# Side-chain replacements in a minibinder against a cyanobacterial DUF4351 protein

The target is a DUF4351 domain-containing protein from Cyanophyceae, or possibly one domain of it: MQESVIYQDILLKGEQRGEKKEAVRFLQRQLNRRFGEIDSSIIERLRVLSTEQLEVLGEEFLDFTNVSDLVAWLEQNIKN

The starting design is a 68-residue minibinder: MSLKEAVREVRDEALRRLNRLRRKGLISEKTIEAFMRILRKLVKRQGLKGVEIFREFVETFEEFMLEN

Predicted structure:
């Protein structure tokens, strides 16, 4: 959680009030570099996350080993 | 290359890149401190793999922050 200042800087980059579009764009770029193309349905699930959830995911994703870990995380965190 | 040498190398490179962003006003020193905490966590949990994950993370962040 303390590492969330990184994502706060990302949210502020476009001079917008922390719009989560930038956080999703950054996260998608990281995922693509690490896992290749990500199914668009998965990317759309990222767009419905709250800013707080995106910050948590952005740090926890670094411990994922594959796309299935991302899908599992999304199912735990969206369906609540 | 030993784990300690790999960590030192990636840390120094990251500091150079992140301080460049800080001097441009794009991030603060607190953000650099957060990256260093992430490096320590990644190395503790994943060793050399964590070093490579961190390098990629910093490079992606730098590229993202420098886009117009």
């Amino acid at each position: 959680m303390q590492e969330s200042v990184i994502y706060q800087d990302i949210l502020l980059k476009g001079e917008q009030r922390g719009e989560k579009k930038e956080a999703v764009r950054f996260l998608q770029r990281q995922l693509n570099r690490r896992f290749g193309e990500i199914d668009s349905s998965i990317i759309e699930r990222l767009r419905v996350l709250s800013t707080e959830q995106l910050e948590v995911l952005g740090e926890e994703f670094l411990d994922f080993t594959n796309v299935s870990d991302l899908v599992a995380w999304l199912e735990q965190n969206i369906k609540n | 290359m030993s784990l300690k040498e790999a960590v030192r190398e990636v840390r120094d490179e990251a500091l150079r890149r992140l301080n460049r962003l800080r001097r441009k006003g794009l991030i603060s020193e607190k953000t650099i401190e957060a990256f260093m905490r992430i490096l320590r966590k990644l190395v503790k949990r994943q060793g050399l793999k964590g070093v490579e994950i961190f390098r990629e993370f910093v490079e992606t962040f730098e590229e993202f922050m420098l886009e117009n």

The site is helical. It combines the nonpolar target residues I6, I10, F26, F61 and L62 with a basic group (target K13, R25, R29, R33 and R34) and several acids (target D9, E22, E59 and D63). The binder meets it mainly through helices 2 and 3. Below, residues belong to the binder unless marked as the target's.

All structures and outcomes come from computational prediction and scoring, and none is confirmed by experiment. Each mutant is built on and compared with the working design, the best sequence up to that point.

## 1. I53V and E62S

The mutant carrying I53V and E62S ranks about level with the starting design, which is retained. In helix 3, the smaller V53 still rests against target R34 and also reaches target L62. Position 62 makes no lasting contact in either form. A new salt bridge between E56 and target R34 brings no evident net benefit.

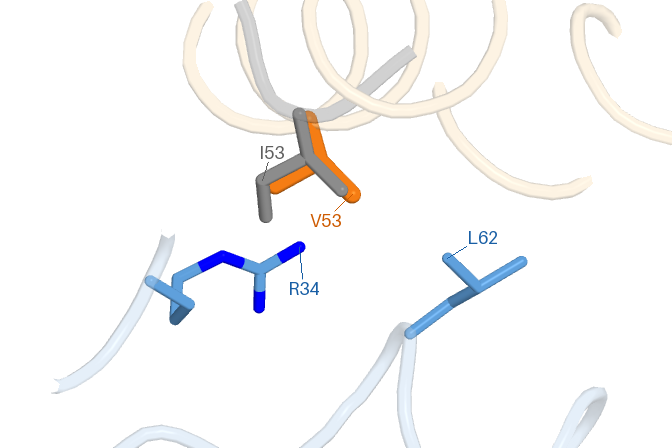
I53V beside target R34 and L62, with the old side chain in gray, the new one in orange and target residues in blue. The close-ups each come from a single predicted structure, whose polar contacts are dashed; some don't hold up in repeat predictions, and the text doesn't count them.

## 2. R45F

R45F is expected to hurt and is not kept. In helix 2, R45 forms a salt bridge with target D63, which a phenyl ring cannot do. Losing that charge pair is a plausible cause, although the mutant cannot be placed reliably on the target.

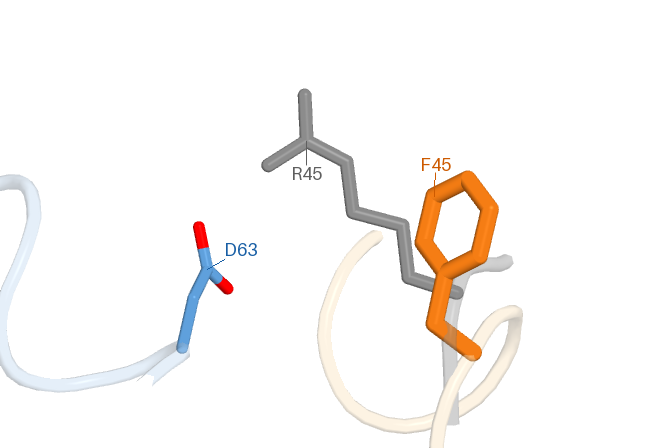
R45F with target D63.

## 3. E59I and F64L

Together, E59I and F64L rank worse, and both are dropped. In helix 3, E59 pairs with target R33, while F64 lies among target I10, K13, E22, R25 and F26. The replacements remove a charge and shrink a broad nonpolar surface. The modelled complex is too uncertain to show which matters more.

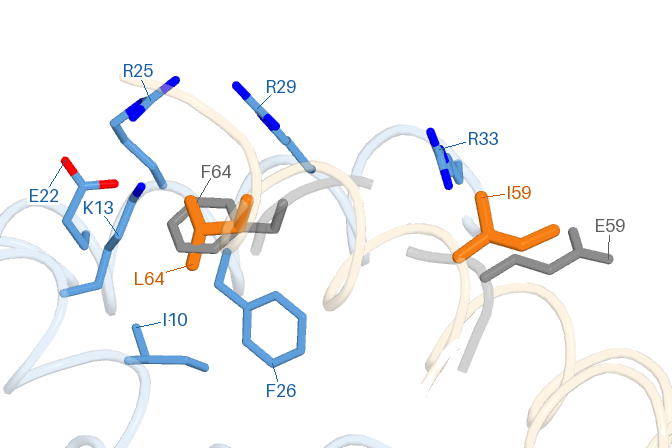
F64L and E59I with target I10, K13, E22, R25, F26, R29 and R33.

## 4. E59S

E59S leaves the ranking essentially unchanged, so the working design stands. The short serine only grazes target R33, where glutamate forms a salt bridge. That bridge appears dispensable, which casts some suspicion on F64L in the previous mutant, although serine and isoleucine need not behave alike.

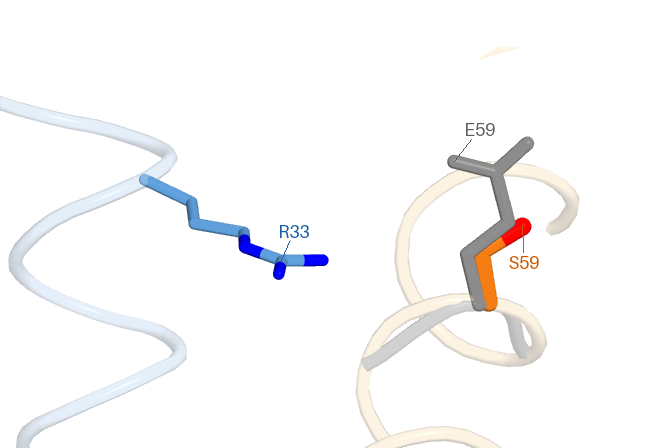
E59S with target R33.

## 5. A34R

A34R is superior by the score and enters the working design. Alanine at this helix 2 position touches target I6, whereas the long, positive arginine reaches target E59 and forms a salt bridge. Nearby, I38 shifts from target E3 to target E59, and F57 gains a backbone hydrogen bond with target Q30, while T60 loses contact with target F26. The new charge pair probably drives the gain, perhaps aided by this repacking.

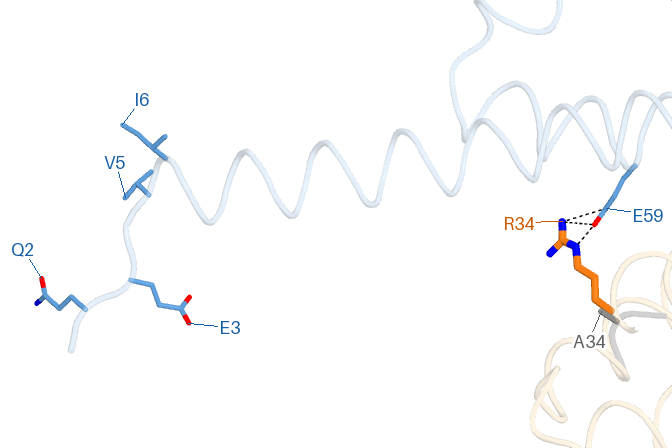
A34R with target Q2, E3, V5, I6 and E59.

## 6. E13W and R34A

Combining E13W with the reversion R34A ranks worse, so E13 and R34 stay. Position 13, in helix 1, has no stable target contact with either side chain. A34 returns to target I6, the bridge to target E59 disappears, and I38 moves back to target E3. Undoing the previous gain could account for the result, but an effect of the tryptophan is not excluded.

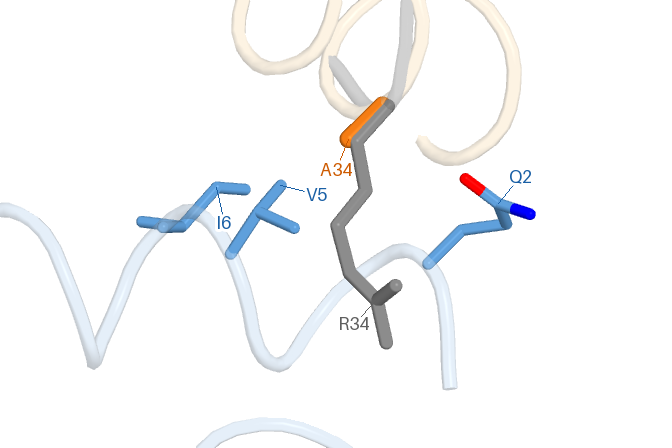
R34A with target Q2, V5 and I6, the old binder superimposed on the new pose.

## 7. T60V

The replacement T60V is expected to help and is carried forward. In helix 3, threonine lies against target R29 and Q30 and hydrogen-bonds to target R33. Valine has nearly the same shape, with a methyl in place of the hydroxyl, and packs against all three. The position may favor contact with the carbon stems of these polar side chains over a hydrogen bond.

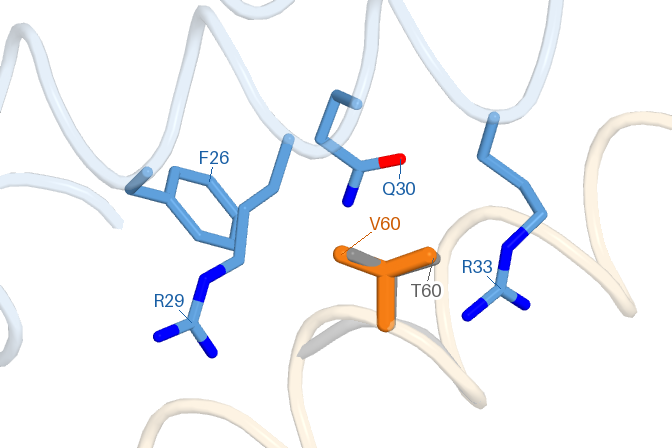
T60V with target F26, R29, Q30 and R33, the old binder superimposed on the new pose.

## 8. F64N

F64N ranks far worse and is rejected. The phenyl ring spans target I10, K13, R25, F26 and R29. Asparagine hydrogen-bonds to target E22 and R29, but of the original packing it keeps only that with target F26. The new polar bonds apparently cannot make up for a large hydrophobic side chain.

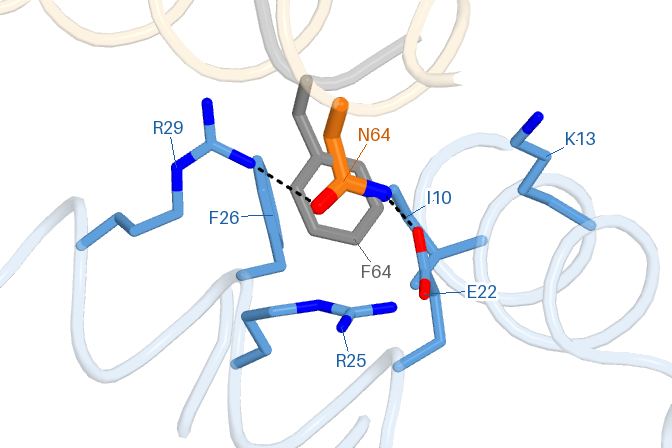
F64N with target I10, K13, E22, R25, F26 and R29.

## 9. I27T and F57M

With I27T and F57M, the design is far inferior by the score, and neither is kept. Loop position 27 trades packing against target D9 for a hydrogen bond to it. In helix 3, F57 contacts target F26, Q30, F61 and L62, whereas methionine retains only target L62. Helix 2 also loses packing at I38 and L42. Removal of the ring is the likelier cause, but the two replacements are not tested separately.

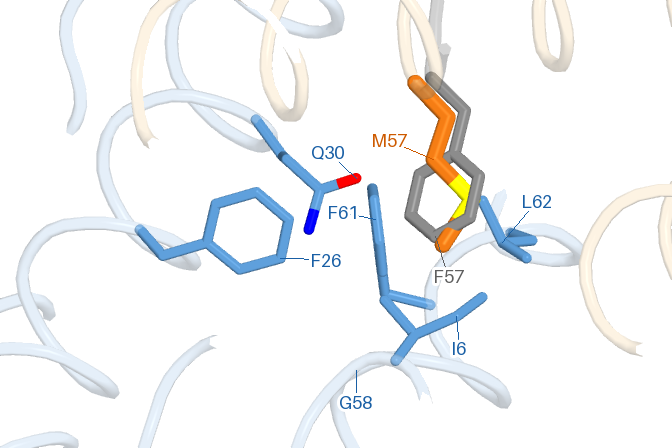
F57M with target I6, F26, Q30, G58, F61 and L62.

## 10. L26I and E67Q

The pair L26I and E67Q is expected to hurt and is set aside. Loop residue L26 only brushes target D9, and isoleucine loses even that. E67, near the end of helix 3, forms salt bridges with target R25 and R29 and a backbone hydrogen bond with target K13. Neutral glutamine makes only a hydrogen bond to target R29. The lost charge probably matters beside this basic patch, though L26I may contribute.

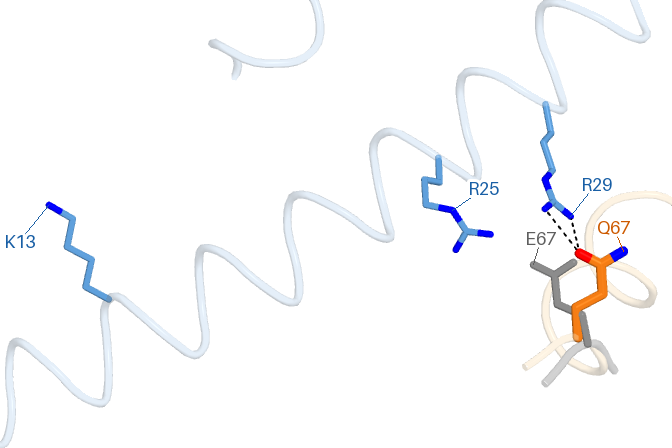
E67Q with target K13, R25 and R29.

## 11. I53L

I53L ranks worse, so isoleucine remains. In the working design, I53 touches target R34 and L62, while leucine reaches only target R34. Contacts gained at F64 and M65 do not compensate. Since valine is tolerated in mutant 1, a side chain branched at the β carbon may fit this spot best.

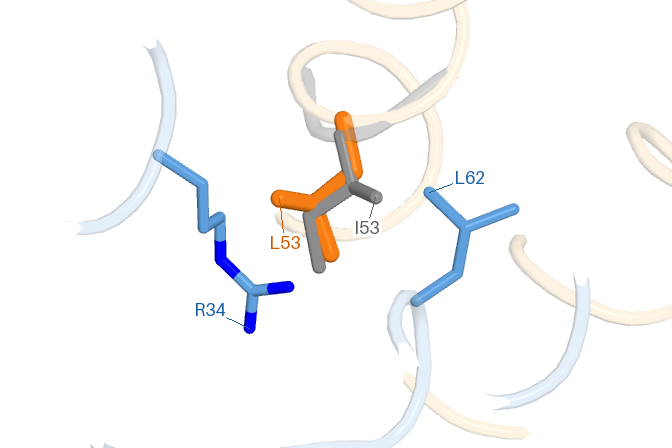
I53L with target R34 and L62.

## 12. E63L

The E63L mutant is inferior by the score and is discarded. Glutamate at this helix 3 position pairs with target R33, whereas leucine finds no stable partner. An acid seems more useful here than at position 59, even though both reach the same target arginine.

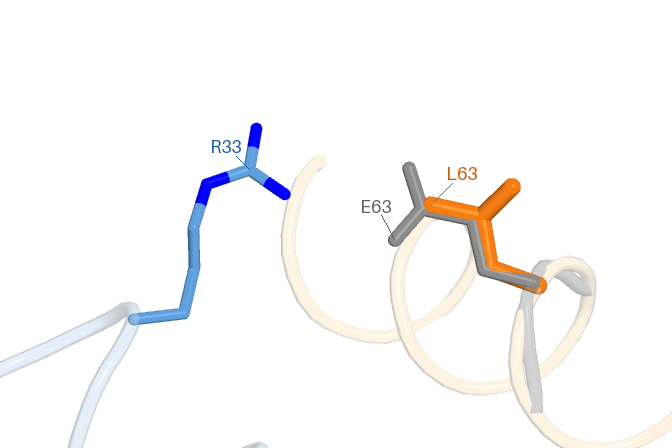
E63L with target R33.

## 13. F35P and R45Y

Introducing F35P and R45Y into helix 2 gives a far worse ranking, and the working design is unchanged. Proline loses the contact of F35 with target I6, and tyrosine only skims target D63, the salt-bridge partner of R45. The links from R34 and I38 to target E59 and from Q46 to target D63 also vanish. Proline may distort the helix while tyrosine removes a useful charge, but their shares cannot be separated.

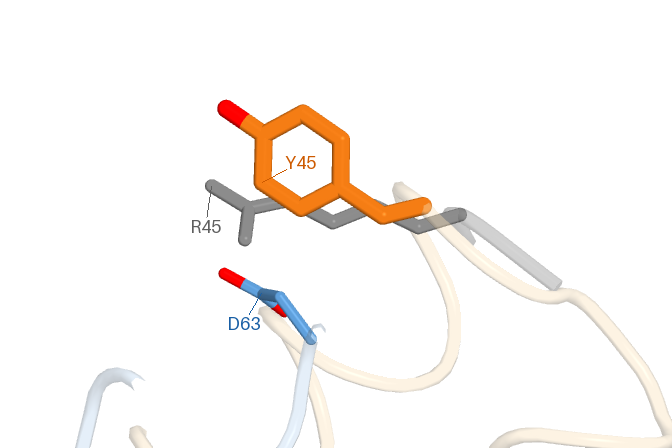
R45Y with target D63.

## 14. E56R and E59P

E56R with E59P is expected to hurt severely, and both are dropped. E56 lies against target R33 and R34, and E59 pairs with target R33. The mutant yields no dependable arrangement, so any explanation is tentative. Arginine would bring positive charge to a positive patch, and proline could disrupt helix 3. Given the tolerance of E59S, losing the acid at 59 is unlikely to be enough.

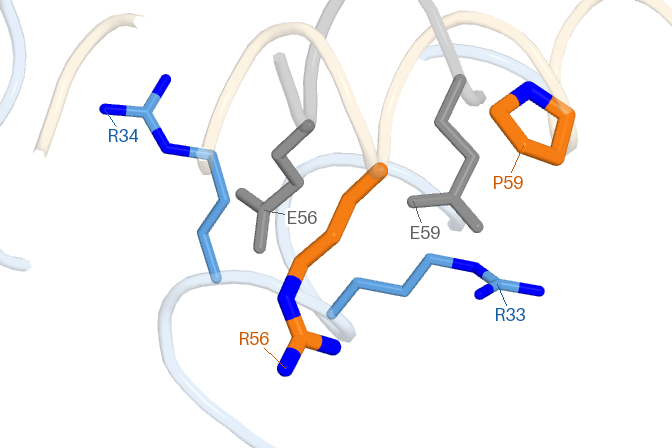
E56R and E59P with target R33 and R34.

## 15. E56D and F57Y

The double mutant E56D and F57Y ranks better and becomes the working design. The shorter D56 gives up contact with target R34 but forms a salt bridge with target R33. Y57 preserves an aromatic ring against target Q30, F61 and L62 and keeps the backbone hydrogen bond, though it no longer touches target F26. Farther along, F64 gains a backbone hydrogen bond with target K13, and M65 meets target D9. A better-placed charge beside a conserved ring may explain the gain, but neither replacement can be credited alone.

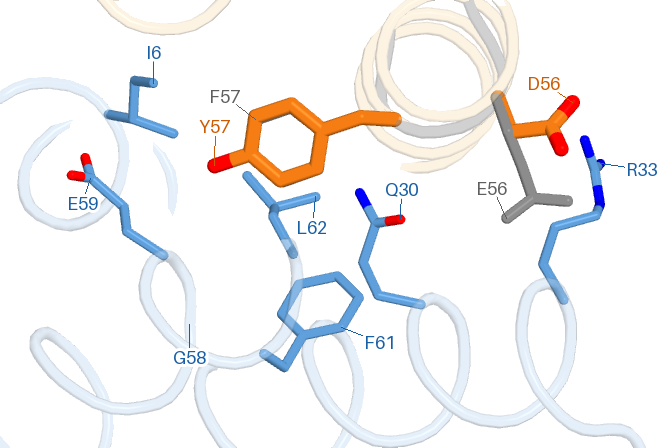
F57Y and E56D with target I6, Q30, R33, G58, E59, F61 and L62.

## 16. M65K

M65K makes no appreciable difference to the score and is not adopted. Near the end of helix 3, methionine sits against target D9, I10 and K13, all of which lysine touches only lightly. F64 and E67 also lose contacts with target K13. The design seems to depend little on close packing at position 65.

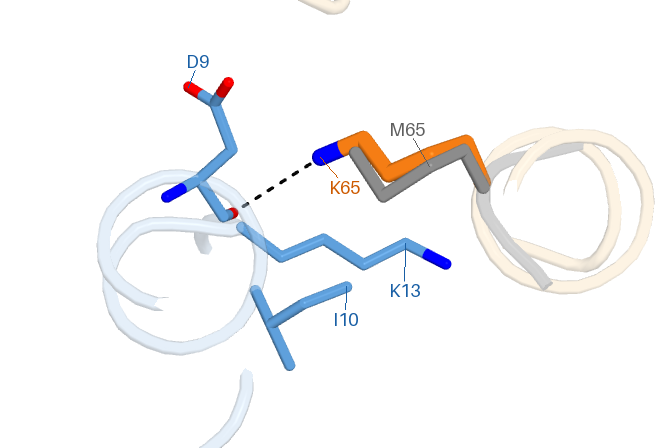
M65K with target D9, I10 and K13.

## 17. L42M

L42M ranks on a par with the working design, which keeps its leucine. Both nonpolar side chains reach target L62 from helix 2, which may explain the tolerance. I53 loses its contact with target L62 at no evident cost, so that loss alone may not explain the I53L result.

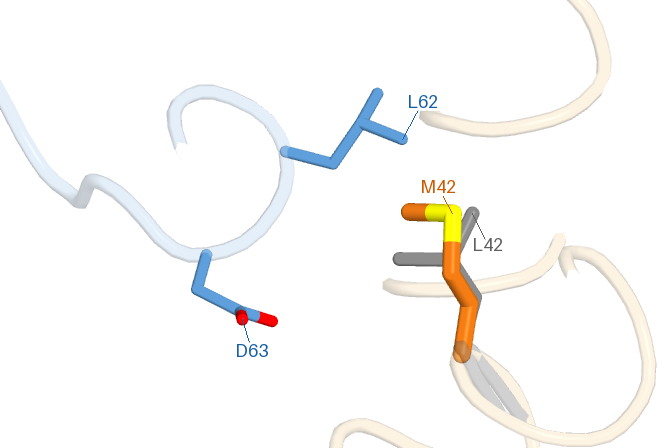
L42M with target L62 and D63.

## 18. E52K and M65K

E52K combined with M65K is superior by the score, and both are adopted. Position 52, in helix 3, has no persistent target contact before or after. K65 exchanges the packing of methionine for a salt bridge with target D9, although it lies near the like-charged target K13. Meanwhile, I27 and T31 lose their contacts with target D9, and F61 parts from target I10. Because M65K alone is neutral in the same background, the gain appears to require E52K, by itself or together with K65. The contacts do not reveal how it acts.

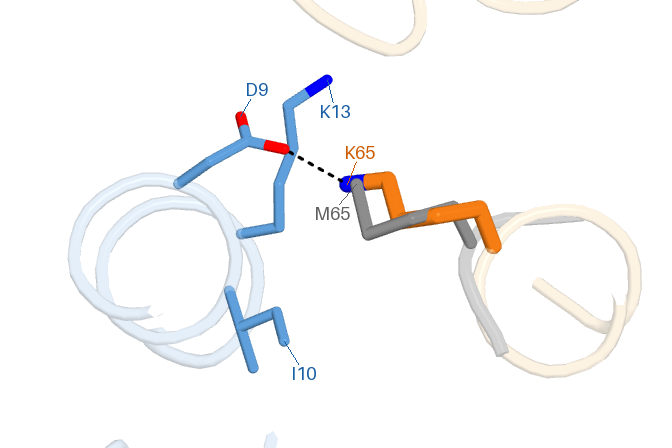
M65K with target D9, I10 and K13.

## The resulting design

Mutant 18 is the best design overall and ranks far better than the start, with a confidently predicted interface. It carries A34R, E52K, E56D, F57Y, T60V and M65K.

Its sequence is: MSLKEAVREVRDEALRRLNRLRRKGLISEKTIERFMRILRKLVKRQGLKGVKIFRDYVEVFEEFKLEN

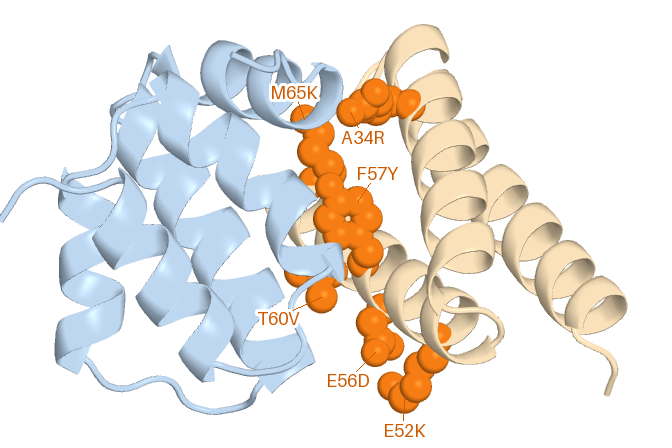
The whole final complex, with the target in pale blue, the binder in pale orange and side chains that differ from the start as orange spheres.

## What the target favors in a binder

The predictions favor a largely nonpolar face on helix 3. It has an aromatic ring at 57 against target Q30, F61 and L62, phenylalanine at 64 against target I10 and F26, valine at 60 and a β-branched residue at 53. F35, L42 and F61 complete the modelled packing, although their individual importance is not established.

Around this core, the predictions favor complementary charges. Arginines at 34 and 45 meet target E59 and D63, while acids at 56, 63 and 67 face the basic patch around target R29 and R33. Single replacements support the choices at 34, 45 and 63, though the E63 bridge is not among the final modelled contacts. Lysines at 52 and 65 are favored as a pair, and serine at 59 and methionine at 42 are tolerated.

The predictions disfavor a small polar residue at 64, leucine at 53 or 63, and an aromatic residue in place of R45. On the weaker evidence of double mutants, they also argue against removing the ring at 57, neutralizing 67, placing a positive charge at 56, and putting proline into either interface helix.